# Swapping side chains on a nanobody against a YukD family protein

Our target was a YukD family type VII secretion protein from Faecalibacterium sp. An77, possibly just one domain of it.

Target sequence: MDKILVTFEVPSLALRFDAWVPGFMTPEQLRPLLFSLLKGLTNDAYAPSGEEVFCRKDDSRLLPLTVSLRDMQVENGDHLLMF

Starting nanobody, numbered sequentially: QVQLQESGGGLVQAGGSLRLSCAASGTINPLQYMGWYRQAPGKEREFVAAILLNGDTFYADSVKGRFTISRDNAKNTVYLQMNSLKPEDTAVYYCAVIPLVSLSESDYNYWGQGTQVTVSS

The two are predicted to dock like this:
Amino acid sequence: MDKILVTFEVPSLALRFDAWVPGFMTPEQLRPLLFSLLKGLTNDAYAPSGEEVFCRKDDSRLLPLTVSLRDMQVENGDHLLMF
Amino acid sequence: QVQLQESGGGLVQAGGSLRLSCAASGTINPLQYMGWYRQAPGKEREFVAAILLNGDTFYADSVKGRFTISRDNAKNTVYLQMNSLKPEDTAVYYCAVIPLVSLSESDYNYWGQGTQVTVSS
């Protein structure tokens, strides 16, 4: 399976969840999918700004929006913060 | 439930072409993709190509420039045009419908039965 298990943390919501995401996707492609998931998890209380970004938790590096997760070497068990 | 039916596999000489088809029964929603995976003997199943409902396509590096995935929405069918085939492309090719983002590895993954592609040197 070409999916990566990533832990997403959304500090503004005090939320943490694991999700399987395709390694071929970029963060800008992933954002709307996560918005849909988060709306479900929060019973539509989540209100995205549309400008959310992702950061690797372990080194605080911002993820480029146009590079695939695989090309950025995101691996199973990695943590990404979404702001 | 989604059921997938692959067709178009066969034996072909290196440098040749094949076109695989995968007909899906049921509705594919915007949060899913259709794709092709392959498994050679003694190897793990690997990603080949994917197409999203919006038409975006993705390819494994090993097939870029040689394979083209496309979709006919009216027939709910995805195609894989395989050109410049090499012996290392020999595998069982599986059609899949998979959630783009999911809380589990395998829930709501749907797979076809596979079609054999054999490329002789």

Every structure and outcome you will meet was computed, and nothing was measured.

## L103H and E105Q

We began in the binder's CDR3, with L103H and E105Q. L103 had rested against the target's L37, and E105 against its W20.

The predicted effect was negative, and the starting design stayed. The candidate could not be placed reliably, so we can only suspect that polar histidine suited a leucine neighbor poorly.

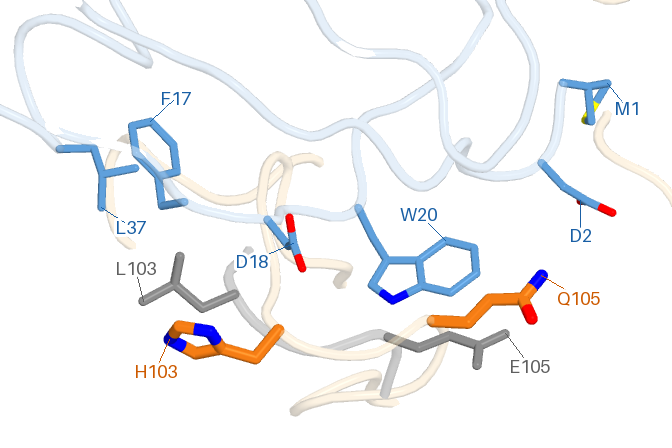
L103H and E105Q near target W20 and L37, with old side chains gray, new ones orange and target residues blue. Only one of the repeated predictions is pictured each time, with dashes for its possible hydrogen bonds; the discussion ignores those that don't recur across predictions.

## L31T, Y33I, D56T and I98V

Next came L31T and Y33I in CDR1, D56T in CDR2 and I98V in CDR3. Y33 had leaned on target F24, while the others only grazed the target.

Computed binding went down, and no trustworthy pose emerged. Removing the ring beside F24 may have hurt, but we cannot separate the swaps.

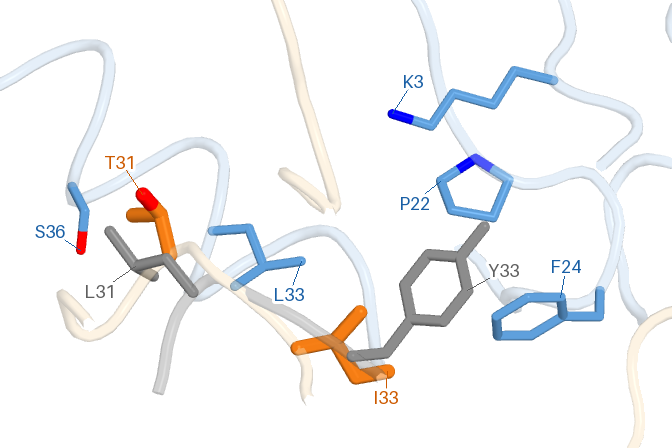
L31T and Y33I beside target F24, L33 and S36.

## L100I, S104R, Y108G and N109E

Back in CDR3, we had L100I, S104R, Y108G and N109E. L100 had sat against target M25 and L33. S104 had brushed target W20, N109 had brushed M1, and Y108 had no lasting contact.

This was a predicted gain, and it became the best design so far. I100 kept its hydrophobic partners, adding target P22 and a backbone hydrogen bond to K3. The other new residues made little or no contact, while binder Y37 reached target D2 and binder F58 reached M25. The fit may have tightened, though no single swap can claim the credit.

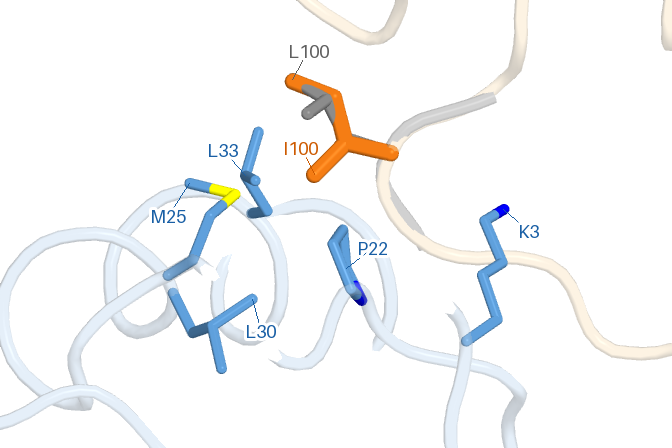
L100I among target K3, P22, M25 and L33.

## Y33K and V101L

Now take Y33K with V101L. Y33 had hydrogen-bonded to target D2 and touched F24, and V101 had nestled against target V21 and L33.

The predicted loss was large, with no dependable pose. Lysine might seem a partner for an aspartate, but it lacks the ring, and leucine may have crowded valine's site.

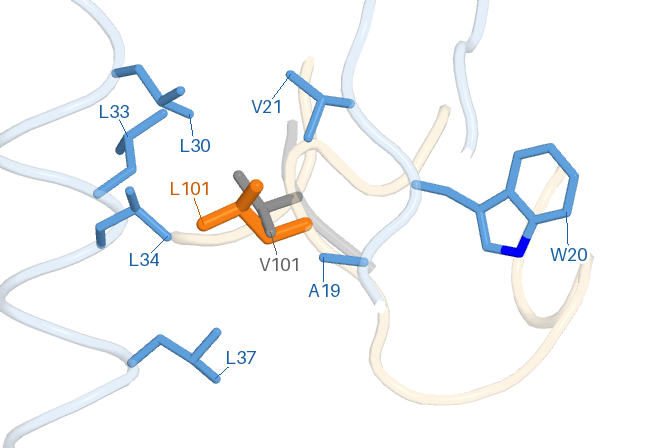
V101L among target V21, L30, L33 and L34.

## L31Y, V101T, S102D and R104T

This candidate combined L31Y, V101T, S102D and R104T. V101 had contacted target V21 and L33, and S102 had paired backbone to backbone with W20. L31 and R104 had been peripheral.

Computed binding fell. Y31, T101 and D102 all made hydrogen bonds, the first to target S36 and the others to W20's backbone. But T101 lost target V21, and binder E105 left W20. Polar bonds perhaps failed to repay the lost packing.

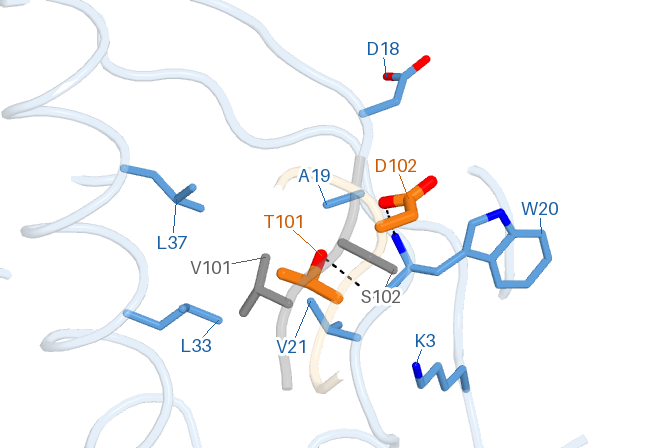
V101T and S102D near target W20, V21 and L33.

## I100L and S102L

What about I100L with S102L? I100 had touched target P22, M25 and L33, and S102 had made that backbone bond with W20.

The pair gave a predicted loss. L100 let go of target P22, while L102 kept the backbone bond and pressed against K3 and W20. Extra bulk at 102 may have been unwelcome.

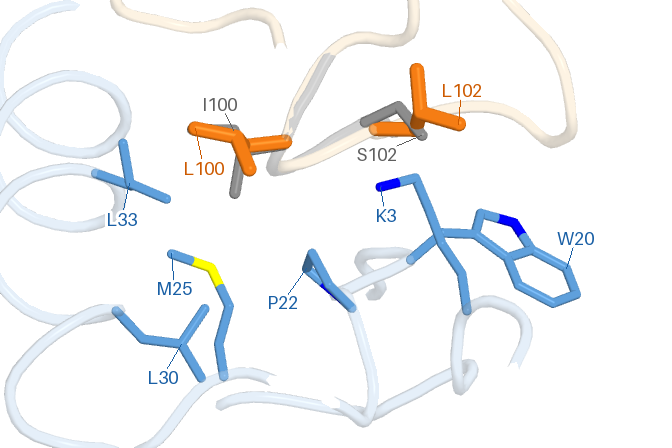
I100L and S102L near target K3, W20 and P22.

## L52M, I98L, I100L and L103Y

Here were L52M in CDR2 and I98L, I100L and L103Y in CDR3. L52 and I98 had skimmed target M25 and K3, respectively. I100 had met target P22, M25 and L33, and L103 had met L37.

Computed binding dropped sharply. The pose was too uncertain for contacts to explain why.

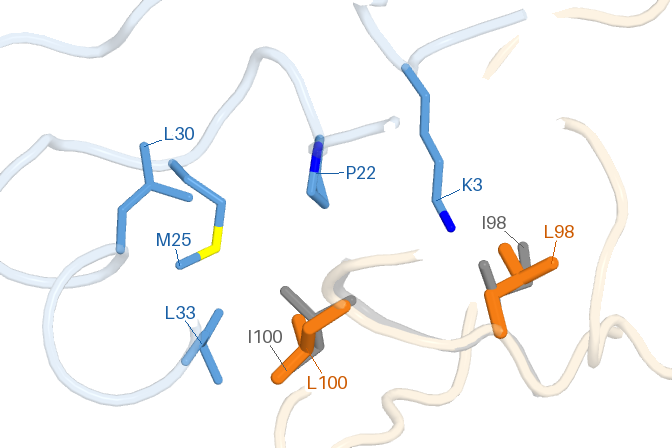
I98L and I100L near target K3, P22 and M25.

## L31I, D56Q, F58P and V101T

Consider L31I, D56Q, F58P and V101T. In CDR2, F58 had covered target F24, M25 and Q29. V101 had held target V21 and L33, while L31 and D56 had made glancing contact.

The effect was strongly negative in the prediction. I31 and Q56 found target L37 and Q29, but P58 lost M25, and T101 traded its partners for A19 and L37. Binder Y37 and F47 both left target D2, suggesting that the disturbance had spread.

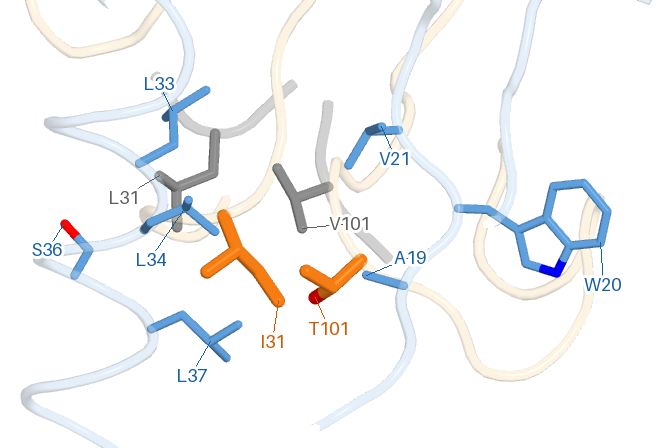
L31I and V101T near target A19, V21, L33 and L37.

## V101M

Then came V101M alone, replacing the valine beside target V21 and L33.

It was a predicted loss. Methionine reached target F8, A19, V21 and L34 but gave up L33, and binder P99 lost its backbone bond to target K3. Despite new contacts elsewhere, the longer side chain probably unsettled the loop.

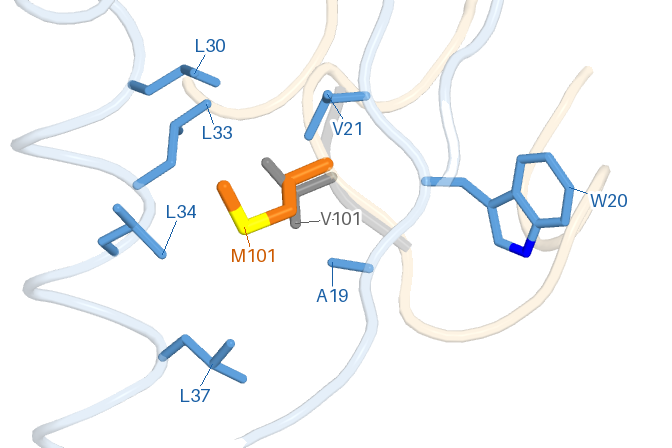
V101M among target A19, V21, L33 and L34.

## T57A and I98K

We turned to T57A in CDR2 and I98K in CDR3. T57 had no persistent contact, and I98 had only brushed target K3.

Computed binding went up, giving a new best design so far. K98 formed a salt bridge with target D2, and binder Y33 gained K3 and P22, although F58 lost M25 and Q29. With A57 still out of contact, the charge pair is the likelier explanation, but neither swap was tested alone.

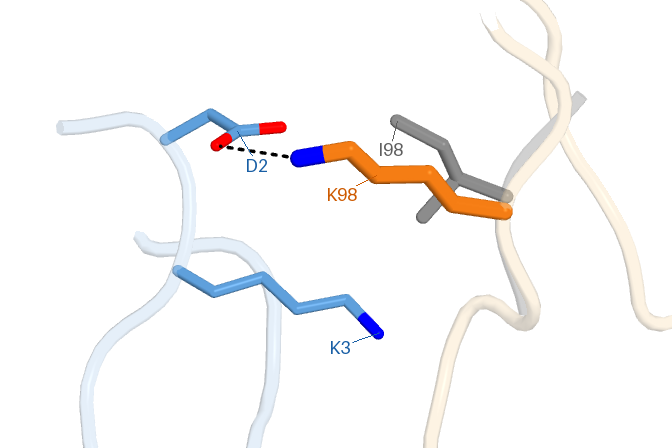
I98K beside target D2 and K3.

## L31K, F58Y, R104T and S106G

The following candidate carried L31K, F58Y, R104T and S106G. L31 had by now settled against target L33, and F58 against F24. R104 had grazed target W20, and S106 had no regular partner.

A large predicted loss followed. The binder shifted, putting Y58 against target K3 and W20, while K31, T104 and G106 held nothing steadily. A charge beside hydrophobic L33 may have encouraged the move.

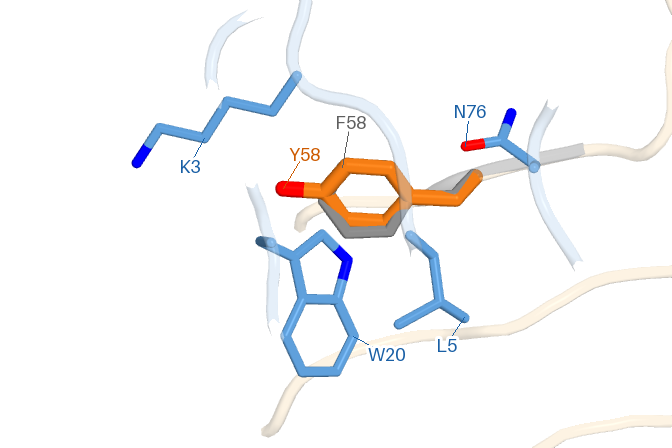
F58Y near target K3 and W20, with the old binder laid onto the new pose.

## Y33D and P99L

Now to Y33D and P99L. Y33 had bonded to target D2 and touched K3, P22 and F24. In CDR3, P99's backbone had bonded to K3.

Computed binding went far down. L99 preserved its bond, but D33 made no lasting contact. Aspartate probably offered too little surface, along with a charge that would repel target D2.

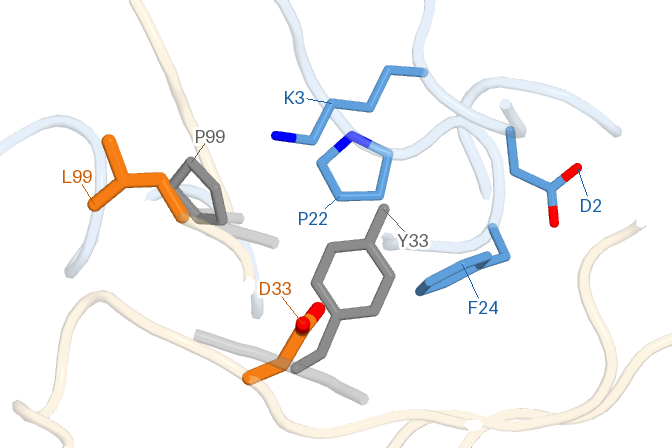
Y33D and P99L near target D2, K3, P22 and F24.

## S102G

S102G removed a serine that had hydrogen-bonded to target K3 and paired with W20's backbone.

That one swap caused a large predicted loss. The backbone pairing survived, but the K3 bond disappeared, and binder Y33 lost target P22. Glycine's flexibility may also have loosened the loop.

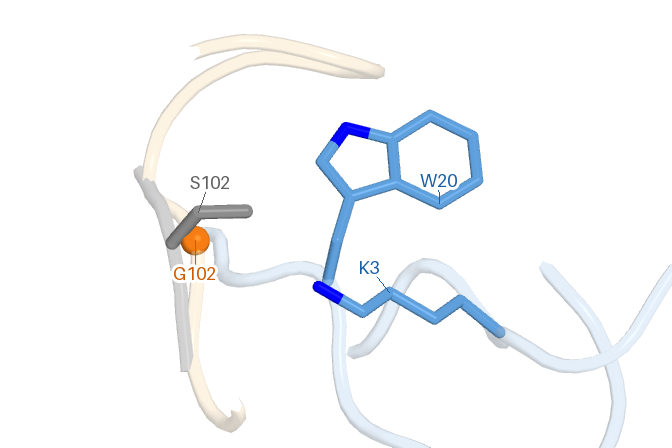
S102G beside target K3 and W20.

## I100L

I100L returned by itself, replacing the isoleucine against target P22, M25 and L33.

Computed binding was essentially unchanged, so isoleucine stayed. Leucine lost only P22, apparently a dispensable contact here. That points toward S102L as the trouble in their earlier pairing, albeit on a different background.

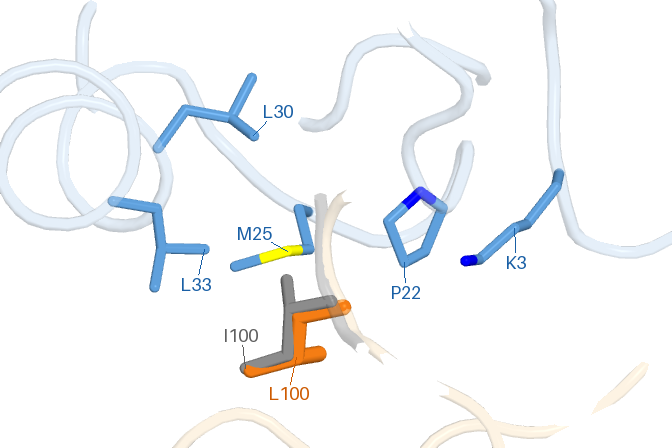
I100L among target P22, M25 and L33.

## F58Y, P99K, I100L and R104S

Then we had F58Y, P99K, I100L and R104S. F58 had touched target F24, P99 had bonded to K3, I100 had met P22, M25 and L33, and R104 had skimmed W20.

The predicted effect was about neutral, and nothing was carried forward. Y58 added a hydrogen bond to target Q29, and K99 kept the backbone bond. L100 lost target P22, and binder Y33 lost K3, so the changes may have canceled.

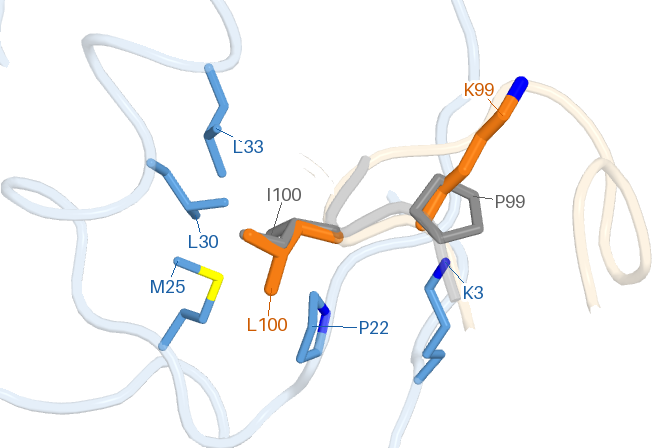
P99K and I100L near target K3, P22 and M25.

## D56W

D56W put a large ring into CDR2, where aspartate had only just reached target Q29.

Computed binding declined. W56 and binder F58 both settled against Q29, and F58 regained M25, while binder Y33 lost target P22. The contacts do not clearly explain the result.

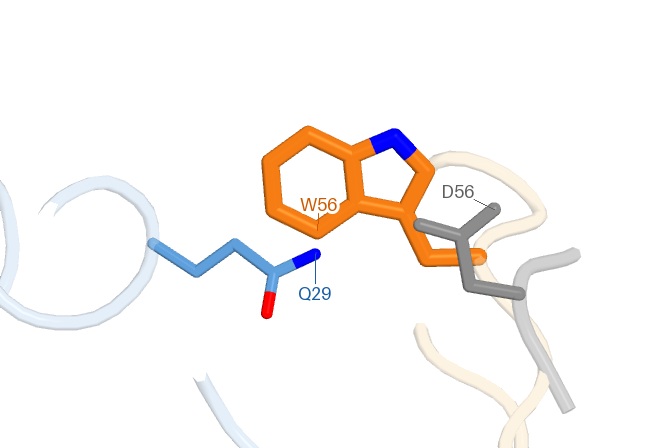
D56W beside target Q29.

## F58Y

F58Y, on its own, added a hydroxyl to the ring resting on target F24.

The predicted effect was positive, making this the best design so far. Y58 kept F24 and hydrogen-bonded to target Q29, plausibly gaining a polar bond without sacrificing packing. Its companion swaps in earlier candidates had probably masked the benefit.

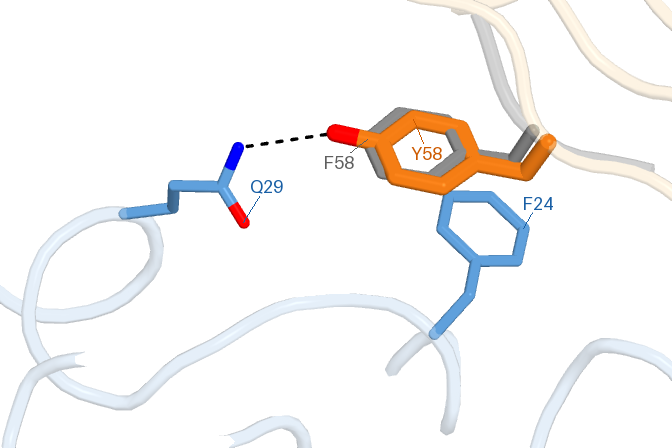
F58Y beside target F24 and Q29.

## Y33D and V101R

Take Y33D with V101R. Y33 had engaged target D2, K3, P22 and F24, and V101 had fitted against V21 and L33.

The predicted loss was large, and no credible pose remained. Both swaps brought charges to largely hydrophobic sites, which was probably costly.

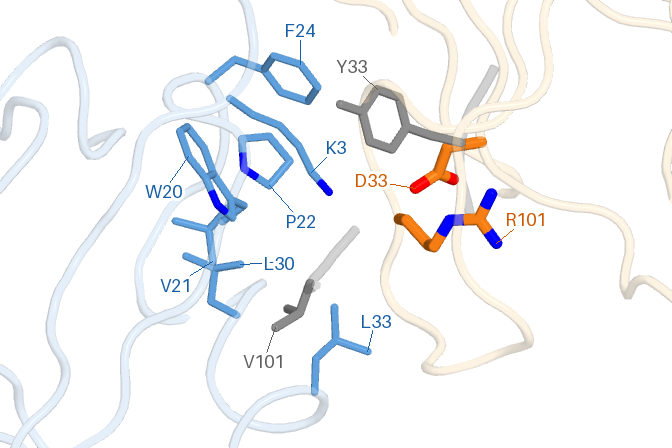
Y33D and V101R near target V21, F24 and L33, with the variant laid onto the earlier design's pose.

## The design and the target's preferences

The overall best carried T57A, F58Y, I98K, L100I, S104R, Y108G and N109E. It showed a large predicted gain over the start, with a confidently modelled interface.

Final sequence: QVQLQESGGGLVQAGGSLRLSCAASGTINPLQYMGWYRQAPGKEREFVAAILLNGDAYYADSVKGRFTISRDNAKNTVYLQMNSLKPEDTAVYYCAVKPIVSLRESDGEYWGQGTQVTVSS

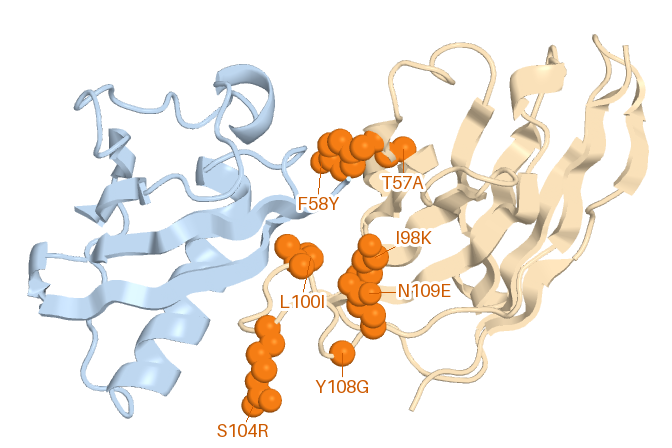
The final complex, with the target pale blue, the binder pale orange and side chains that differ from the start as orange spheres.

So what does this target want? Around its loop residue F24, the predictions favor aromatic rings: binder Y33, framework F47 and Y58, whose hydroxyl also reached Q29. At target D2, they favor polar partners, with hydrogen bonds from Y33 and framework Y37 and a salt bridge from K98.

Along CDR3, they favor backbone bonds from 99 to target K3 and from 102 to W20, with serine at 102 also holding K3. For the hydrophobic surface of target V21, M25, L33 and L37, they favor isoleucine or leucine at 100, compact valine at 101 and, less certainly, leucine at 103.

They argue against glycine at 102, methionine at 101 and tryptophan at 56. From combined swaps, they also caution against replacing Y33 or putting polar residues at 101. Extra contacts alone did not ensure a predicted gain, so keep these anchors intact as you add more.